# Two Helices on a Cytochrome c Surface: A Side-Chain Workshop

How do you hold on to a surface that is mostly charge, with only a few greasy patches to rest on? That is the chemical problem here. The target is cytochrome c from Cytophagales (the sequence shown may be one domain of it). The binder is a 66-residue minibinder, and two of its helices face the target. Everything said here about structure and binding comes from computer prediction; nothing has been measured.

Target sequence: MNRQTGAWIILVVFFLFACEGEKKKDRFGHLDYRTKIRLRQYLGEGKRLYEIHCANCHQADGAGLARLYPPLKNSDYLLANRQEVICGMRHGQKGEIIVNGIMYNMEMPPIPSITDLEIAEIATYIYTEFADSVHIVTLNDVADIMKNCDTSAK

Starting binder sequence: QDDDYDLYILQYYYDIIRQAQKNLQEYLDKIDDDDDDDDDVQYLYDLLLILQDLLDYYKYQIKKYQ

A model of the two together, with the target as the first chain:
Amino acid sequence: MNRQTGAWIILVVFFLFACEGEKKKDRFGHLDYRTKIRLRQYLGEGKRLYEIHCANCHQADGAGLARLYPPLKNSDYLLANRQEVICGMRHGQKGEIIVNGIMYNMEMPPIPSITDLEIAEIATYIYTEFADSVHIVTLNDVADIMKNCDTSAK
Amino acid sequence: QDDDYDLYILQYYYDIIRQAQKNLQEYLDKIDDDDDDDDDVQYLYDLLLILQDLLDYYKYQIKKYQ
Repeated sequence: MNRQTGAWIILVVFFLFACEGEKKKDRFGHLDYRTKIRLRQYLGEGKRLYEIHCANCHQADGAGLARLYPPLKNSDYLLANRQEVICGMRHGQKGEIIVNGIMYNMEMPPIPSITDLEIAEIATYIYTEFADSVHIVTLNDVADIMKNCDTSAK
Repeated sequence: QDDDYDLYILQYYYDIIRQAQKNLQEYLDKIDDDDDDDDDVQYLYDLLLILQDLLDYYKYQIKKYQ
């Protein structure tokens, strides 16, 4: 009995070490050097800013909260409404939206004193982590979007 | 008491390094359209990497107080 129990423990421990020895795949290894550096900054600081400004409502995993706060993870609205999402960080968002077939009407406040670079970092994080889209939302992209934000719907 | 002072100092240096990173990234975004393949530009990307390493270090240290 003790020898059979010890053999099982050794096998489980060996299996765990073998799994941990598996080589980690670099998710971004196909990108060039300069793009990897920019993406590291955008995701690293974007995650920090998401935790500060967004996660209390949208949750750390982007799942949202019931019918109050829409999900960002697997969100059809997020994918279809990039300009409105980005504008909403500067100006807030009011009015009804439909996300994955569910209506949401809770006001989202603007993020105070946020810069275009910080919006770009949050957006890069959100789309990369919650929409499986490895794509940098650049400072220039945000600056261009900010020229055309519709603030009349407030 | 000592934790409050240490956290303040960590946050102070984080903010300085973060502002330097923001300034550098804004500069690089301006010149990438007009001035590529310069060795000086490559040096600035290497500096971005160093700044991000420093920011990651300070974020890790700050989390110990939370």

The target site mixes basic residues (R34, R38, R40, R48), acidic ones (E45, E118, E121), polar ones (Q41, N140) and hydrophobic or aromatic ones (Y33, I37, L117, L139). A binder has to match each charge with its opposite and still find nonpolar footing.

Each design below alters the best one so far, called the baseline. A design replaces the baseline only if it is predicted to bind better. Try to guess each answer before reading it.

## Helix 2 against I37, R40 and E45

Q: The binder's L55, on helix 2, only grazes target E45. The change is L55M, another nonpolar side chain, but a more flexible one. How is predicted binding affected by L55M?

A: Negatively; the design is predicted to be worse, and the baseline stays. M55 now rests against E45, but binder Q25 loses its contact with L117 and Q52 loses its hydrogen bond to E45. A plausible reading is that a nonpolar contact with a charged glutamate doesn't repay those losses.

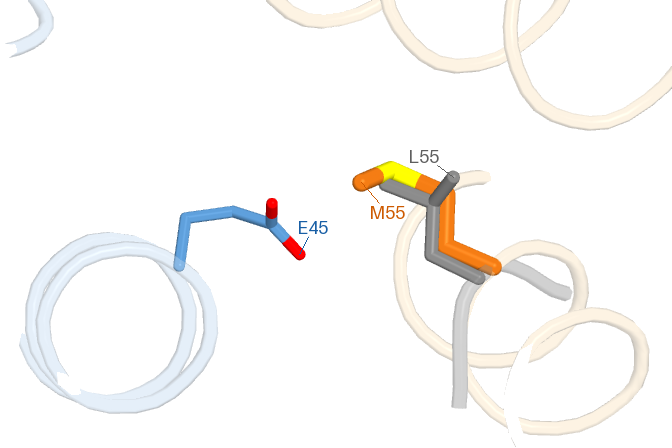
Close-up of L55M beside target E45, with the old side chain in gray, the new one in orange and the target's residue in blue. Dashes in these pictures mark polar contacts in a single prediction; the text follows the consensus of the predictions, so the two can differ.

Q: Two helix 2 residues change together, L49K+Q52Y. L49 sits against target I37; Q52 lies along R40 and hydrogen-bonds to E45. Is this variant worse at binding than the baseline?

A: Yes, it is predicted to be worse, so the baseline is kept. K49 still touches I37, and Y52 reaches R40 and Q41. However, Q52's hydrogen bond to E45 is gone, and so is the salt bridge between binder D53 and R40. Those lost polar links may explain the drop, but the pair can't be separated.

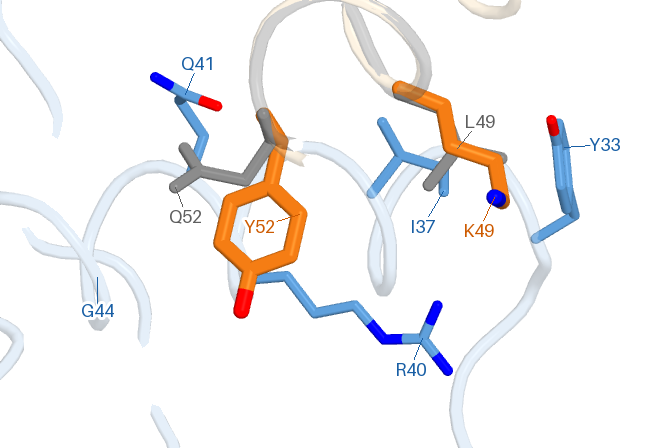
Close-up of L49K and Q52Y near target Y33, I37, R40, Q41 and G44, with the old binder laid onto the new pose.

Q: Next comes Q42E+L48K. On helix 2, Q42 touches target Y33 and hydrogen-bonds to R34, while L48 covers I37. Should this be considered a gain-of-binding variant?

A: No, it is predicted to lose binding, and by a large margin. The baseline stands. The model no longer places either new side chain reliably, so there are no new contacts to read. One likely factor is that K48 puts a charge where a nonpolar side chain had covered I37, though the pair leaves each share unknown.

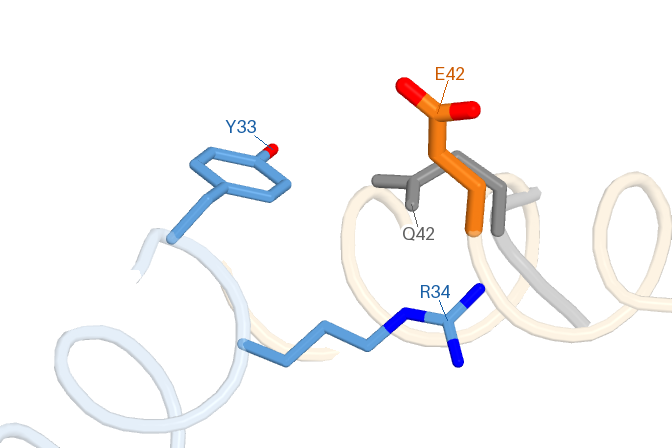
Close-up of Q42E near target Y33 and R34, with the variant laid onto the earlier design's pose.

Q: Back to position 55, where the baseline leucine grazes E45. The change is L55P, and proline often disturbs a helix. Is binding better after L55P, or not?

A: Not better; it is predicted to be about the same, and the baseline carries on. P55 rests against E45. Around it, Q25 gains hydrogen bonds to R38 and Q41, while Y14 loses its hydrogen bond to E45 and K22 its salt bridge with E118. The gains and losses probably offset each other.

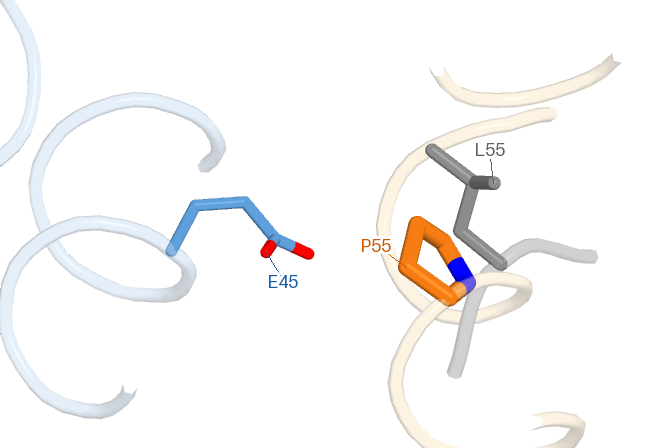
Close-up of L55P beside target E45, with the old binder laid onto the new pose.

## Helix 1 among E45, R48 and E121

Q: The binder's R18, on helix 1, lies against target E45 and forms a salt bridge with E121, despite sitting near the like-charged R48. The change is R18H. Would you be able to tell whether it damages the interface?

A: Yes, binding likely suffers, and the predicted loss is large. The baseline is unchanged. H18 has no reliable placement. Histidine is shorter than arginine and mostly uncharged at neutral pH, so it is probably a poor partner for these acids.

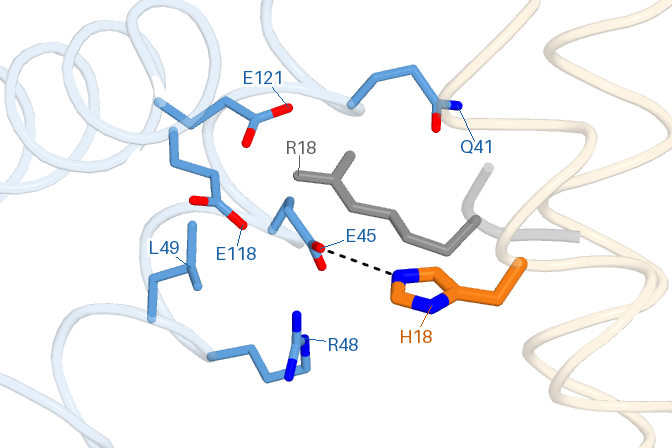
Close-up of R18H among target Q41, E45, R48, L49, E118 and E121.

Q: Y14R+D53S changes one residue on each helix. Y14 hydrogen-bonds to target E45 and R48 and lies against R48; D53 forms a salt bridge with R40. Any binding penalty?

A: Yes, a penalty is predicted, and the baseline remains. Neither new side chain is placed with confidence. The likely trouble is charge: R14 would sit near the like-charged R48, and S53 can't form a salt bridge with R40. Which matters more is unresolved.

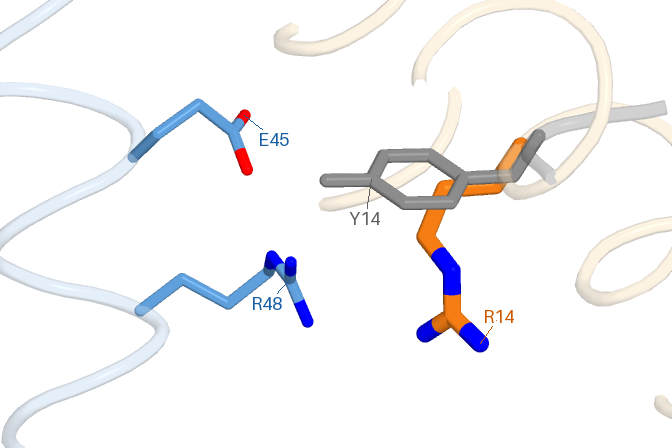
Close-up of Y14R near target E45 and R48.

Q: R18M+K59R touches both helices. R18 has the E45 and E121 contacts already described. K59, on helix 2, hydrogen-bonds to the backbone of target G44, forms a salt bridge with E45 and lies against R48. How is predicted binding affected?

A: Very negatively, so the baseline is kept. Neither replacement has a dependable position. M18 is uncharged, so the salt bridge with E121 can't survive, which fits the large loss. The part played by K59R can't be told from this pair.

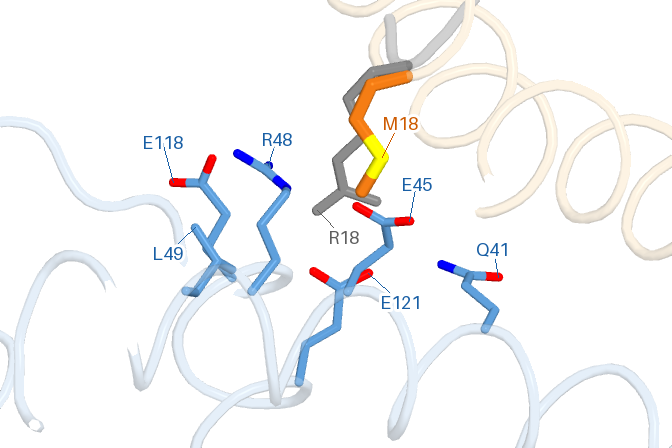
Close-up of R18M among target Q41, E45, R48, L49, E118 and E121, with the variant laid onto the earlier design's pose.

## Helix 1 facing R38, L139 and N140

Q: On helix 1, D29 forms a salt bridge with target R38, and so does its neighbor D32. The change is D29Q, which removes one of the two negative charges. Is this variant worse at binding than the baseline?

A: No, it is predicted to be better, and it becomes the new baseline. Q29 settles against L139 and N140. Elsewhere, Q25 hydrogen-bonds to Q41, D36 forms a salt bridge with R34, and Y45 hydrogen-bonds to R38. An uncharged polar side chain probably suits L139 and N140 better, while D32 still answers R38.

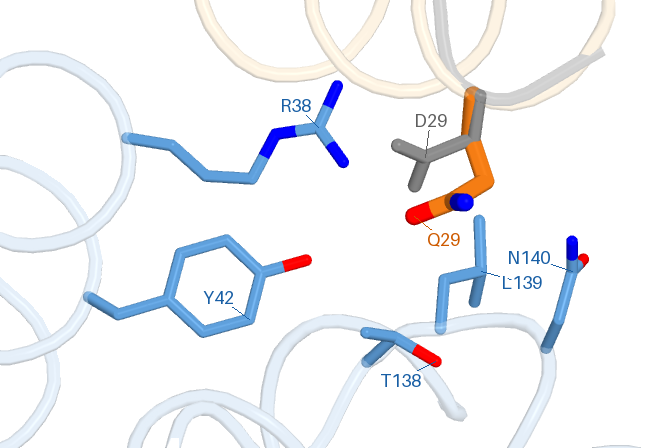
Close-up of D29Q near target R38, Y42, T138, L139 and N140.

Q: With Q29 in place, the change is D32E. It keeps the negative charge that pairs with target R38 but lengthens the side chain. Should D32E be considered a gain-of-binding variant?

A: No, predicted binding is neutral, and the baseline doesn't move. E32 makes only slight contact with R38 and N140, and D36 loses its salt bridge with R34, while E26 gains contact with L139. Keeping the acid near R38 may be why so little is lost overall.

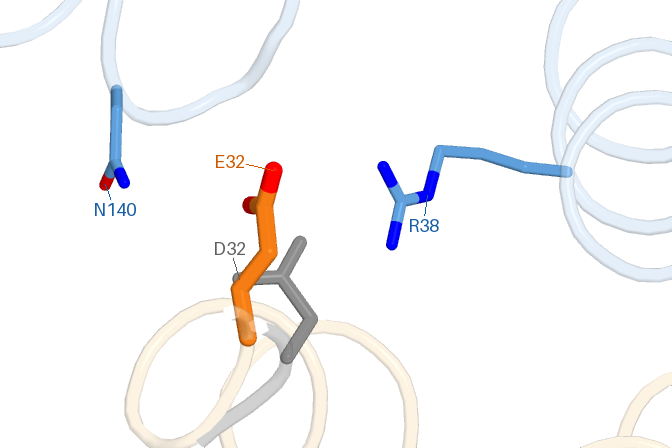
Close-up of D32E near target R38 and N140.

## The charged strip from R40 to E45

Q: D53P+L55I changes two nearby helix 2 residues. D53 forms a salt bridge with target R40, and L55 grazes E45. Is binding better after this pair, or not?

A: Not. It is predicted to be far worse, and the baseline holds. Neither side chain is placed reliably. Proline has no charge to offer R40, a likely part of the loss, but the contribution of I55 is unknown.

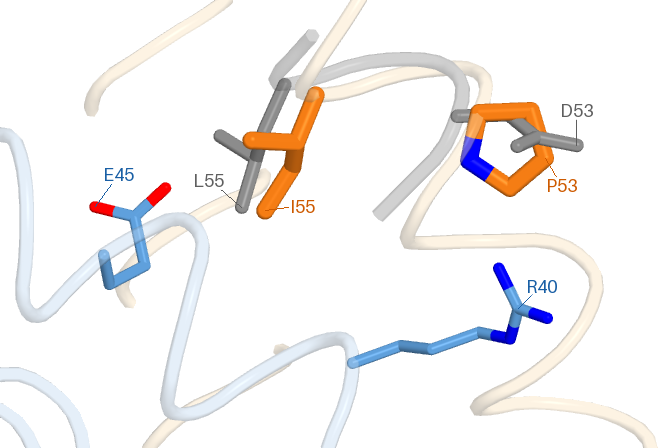
Close-up of D53P and L55I near target R40 and E45.

Q: Three changes arrive together in K22P+Q52R+K59R. On helix 1, K22 touches target L117 and forms a salt bridge with E118. On helix 2, Q52 lies against R40, Q41 and E45 and hydrogen-bonds to E45, while K59 holds G44's backbone and E45 and lies against R48. Can you tell whether this damages the interface?

A: Yes, binding likely suffers badly, so the baseline is retained. None of the three new residues has a trustworthy position. One plausible cause is that R52 brings a positive charge toward R40, but the trio can't be untangled.

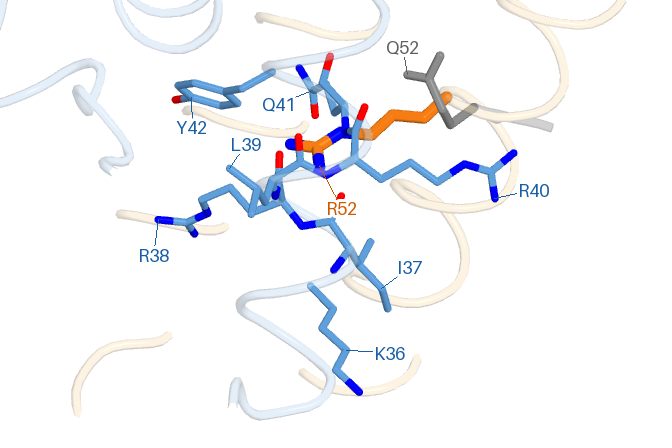
Close-up of Q52R near target K36, I37, R38, L39, R40, Q41 and Y42, with the variant laid onto the earlier design's pose.

Q: Now K59R comes alone. K59 hydrogen-bonds to G44's backbone, forms a salt bridge with E45 and lies against R48. Arginine keeps the positive charge but is bulkier. Any binding penalty from K59R?

A: Yes, a penalty is predicted, and the baseline stays. R59 keeps the salt bridge with E45 and touches G44, but it loses the hydrogen bond to G44's backbone and sits close to the like-charged R48. Q52 also loses its hydrogen bond to E45. Arginine's bulk probably fits less well here.

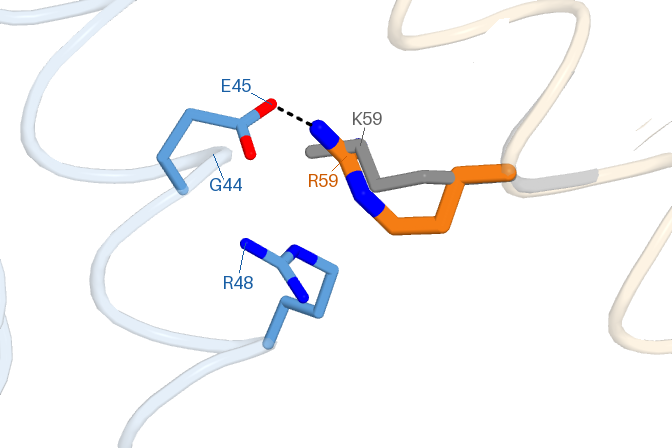
Close-up of K59R near target G44, E45 and R48, with the old binder laid onto the new pose.

Q: D53A+D56N+K59R pairs that same arginine with two more helix 2 changes. D53 and D56 both form salt bridges with target R40, though D56 also sits near the like-charged E45. How is predicted binding affected?

A: Negatively, and strongly; the baseline survives. A53 and N56 no longer touch the target steadily, while R59 keeps its salt bridge with E45. The predicted loss is larger than for K59R alone, so removing both acids that face R40 probably adds to the harm.

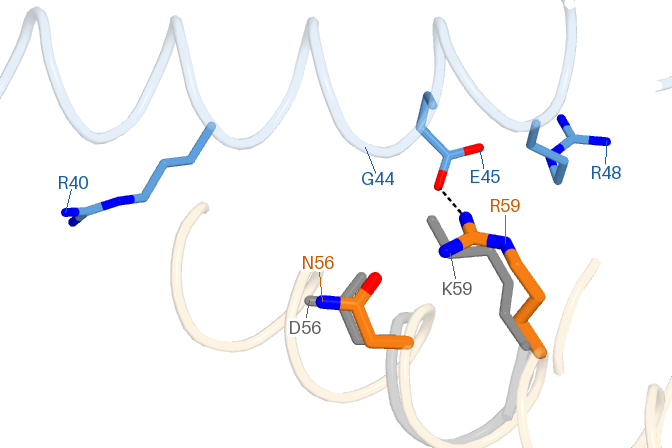
Close-up of D56N and K59R near target R40, G44, E45 and R48.

## The start of helix 2, near R34 and I37

Q: D38 sits near the start of helix 2 and only skims target R34. The change is D38V, which swaps a negative charge for a nonpolar side chain. Is this variant worse at binding than the baseline?

A: Yes, it is predicted to be worse, and the baseline is kept. V38 touches nothing on the target, and nearby D36 loses its salt bridge and its backbone hydrogen bond to R34. Less negative charge near R34 may be part of the reason.

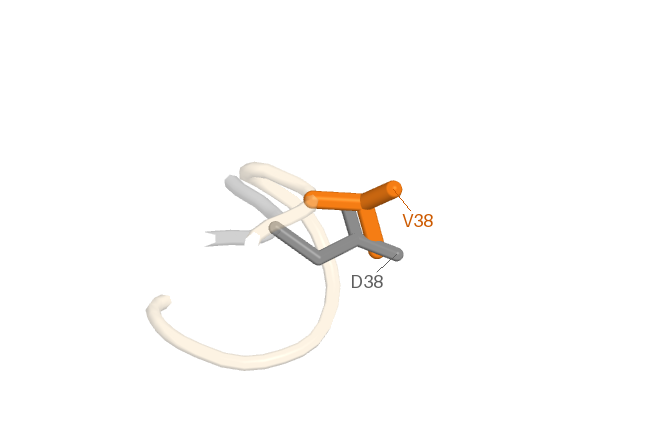
Close-up of D38V, with no target residue close enough to be drawn.

Q: D2I+Y45W follows. D2, on helix 1, touches nothing on the target. Y45, on helix 2, lies against R34 and hydrogen-bonds to R38. Should this be considered a gain-of-binding variant?

A: Yes, it is predicted to gain binding, and it becomes the new baseline. I2 still makes no contact. W45 lies against R34 and I37, though the hydrogen bond to R38 and D36's salt bridge with R34 are lost. Tryptophan's larger aromatic surface probably helps, although the two changes were never separated.

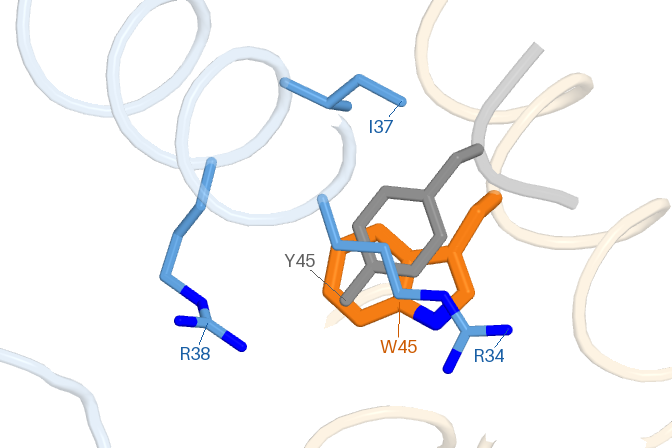
Close-up of Y45W near target R34, I37 and R38.

Q: D33Q+Q42D alters one residue per helix. D33, on helix 1, makes slight contact with target N140. Q42, on helix 2, touches Y33 and hydrogen-bonds to R34. Is binding better after this pair, or not?

A: Not better; it is predicted to be about the same, so the baseline is unchanged. Q33 still makes only slight contact with N140. D42 forms a salt bridge with R34 but gives up Y33, and that trade may roughly balance.

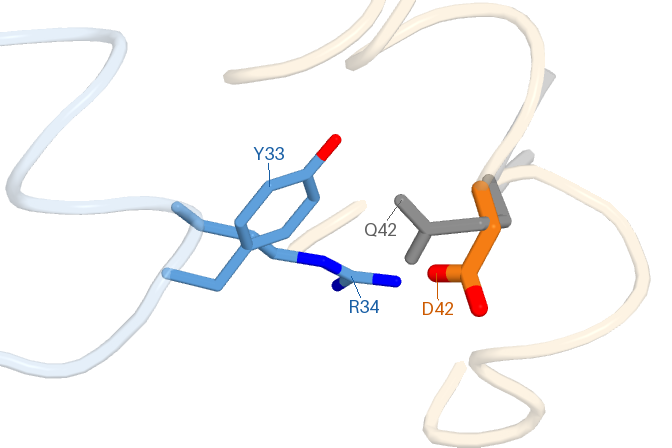
Close-up of Q42D near target Y33 and R34.

## Both helices around I37, R40 and Q41

Q: I17V+Q25S+L49A makes three side chains smaller. I17, on helix 1, doesn't touch the target. Q25, also on helix 1, hydrogen-bonds to Q41 and lies against Q41, Y42 and L117. L49, on helix 2, rests against I37 and R40. Can you tell whether this damages the interface?

A: No, it likely benefits binding, and it becomes the new baseline. S25 keeps the hydrogen bond to Q41. A49 still touches I37, and its backbone hydrogen-bonds to R40. W45 also gains contact with R38. Smaller side chains may let the helices sit more comfortably, but no single change can take the credit.

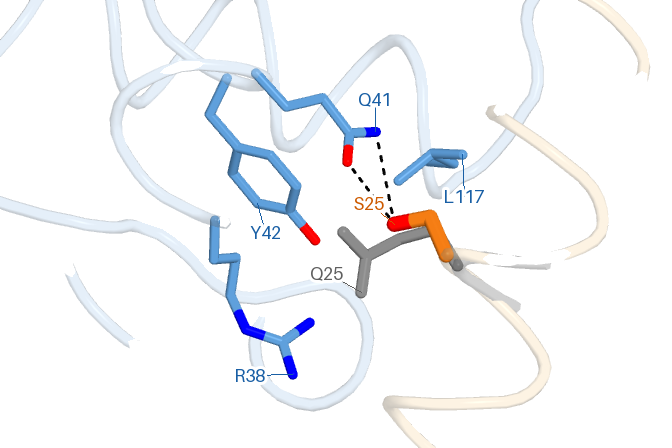
Close-up of Q25S near target R38, Q41, Y42 and L117.

Q: R18W+A49V+D53Y changes three contact residues. R18 lies against target E45 and forms a salt bridge with E121, A49 touches I37 and hydrogen-bonds to R40 through its backbone, and D53 forms a salt bridge with R40. Any binding penalty?

A: Yes, a large one is predicted, and the baseline remains. None of the three new side chains is placed reliably. Two charged partners disappear at once, R18 for E121 and D53 for R40, which is a likely cause. The effect of V49 can't be separated out.

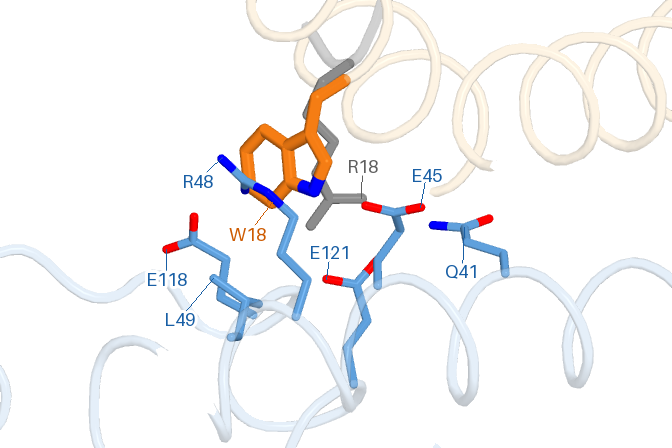
Close-up of R18W among target Q41, E45, R48, L49, E118 and E121, with the variant laid onto the earlier design's pose.

## The finished interface

The overall best is the design that gained I17V+Q25S+L49A. It also carries D29Q, D2I and Y45W, and it is predicted to bind far better than the starting design.

Final binder sequence: QIDDYDLYILQYYYDIVRQAQKNLSEYLQKIDDDDDDDDDVQYLWDLLAILQDLLDYYKYQIKKYQ

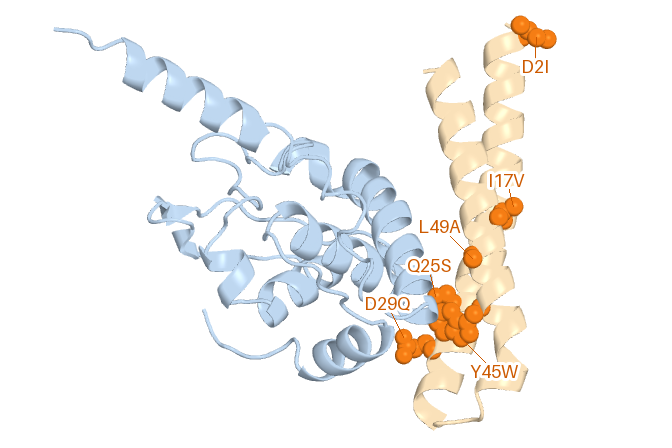
The whole final complex, with the target in pale blue, the binder in pale orange and the side chains that differ from the start as orange spheres.

## What this target wants from a binder

The predictions favor opposite charges at a few fixed places. Position 18 needs arginine for target E45 and E121: histidine alone is predicted to cost a great deal, and designs with methionine or tryptophan there also fall far. Position 59 needs lysine, since arginine alone is predicted to be worse even though it keeps the charge.

Target R40 calls for acids at 53 and 56. Every design that loses D53 is predicted to be worse, though always alongside other changes. Near R38, an acid at 32 seems enough, as aspartate or glutamate, while 29 does better as glutamine beside L139 and N140. Aspartate at 38 is also worth keeping.

For the nonpolar footing, a large aromatic at 45 looks favorable over R34 and I37, with tryptophan ahead of tyrosine in the one paired comparison. Leucine at 48 covers I37, and alanine at 49 belongs to the best design. Serine at 25 does too, and it keeps the hydrogen bond to Q41. At 42, glutamine works, and aspartate appears tolerable.

What to avoid, then, is stripping charge from positions 18 or 53, or assuming that a similar side chain is a safe swap at 59. Be wary, too, of lysine at 48 or 49, beside I37: both designs that carry one are predicted to be worse, though neither isolates it. Position 55 is harder to read, since proline is neutral and methionine worse, and the contacts don't fully explain why.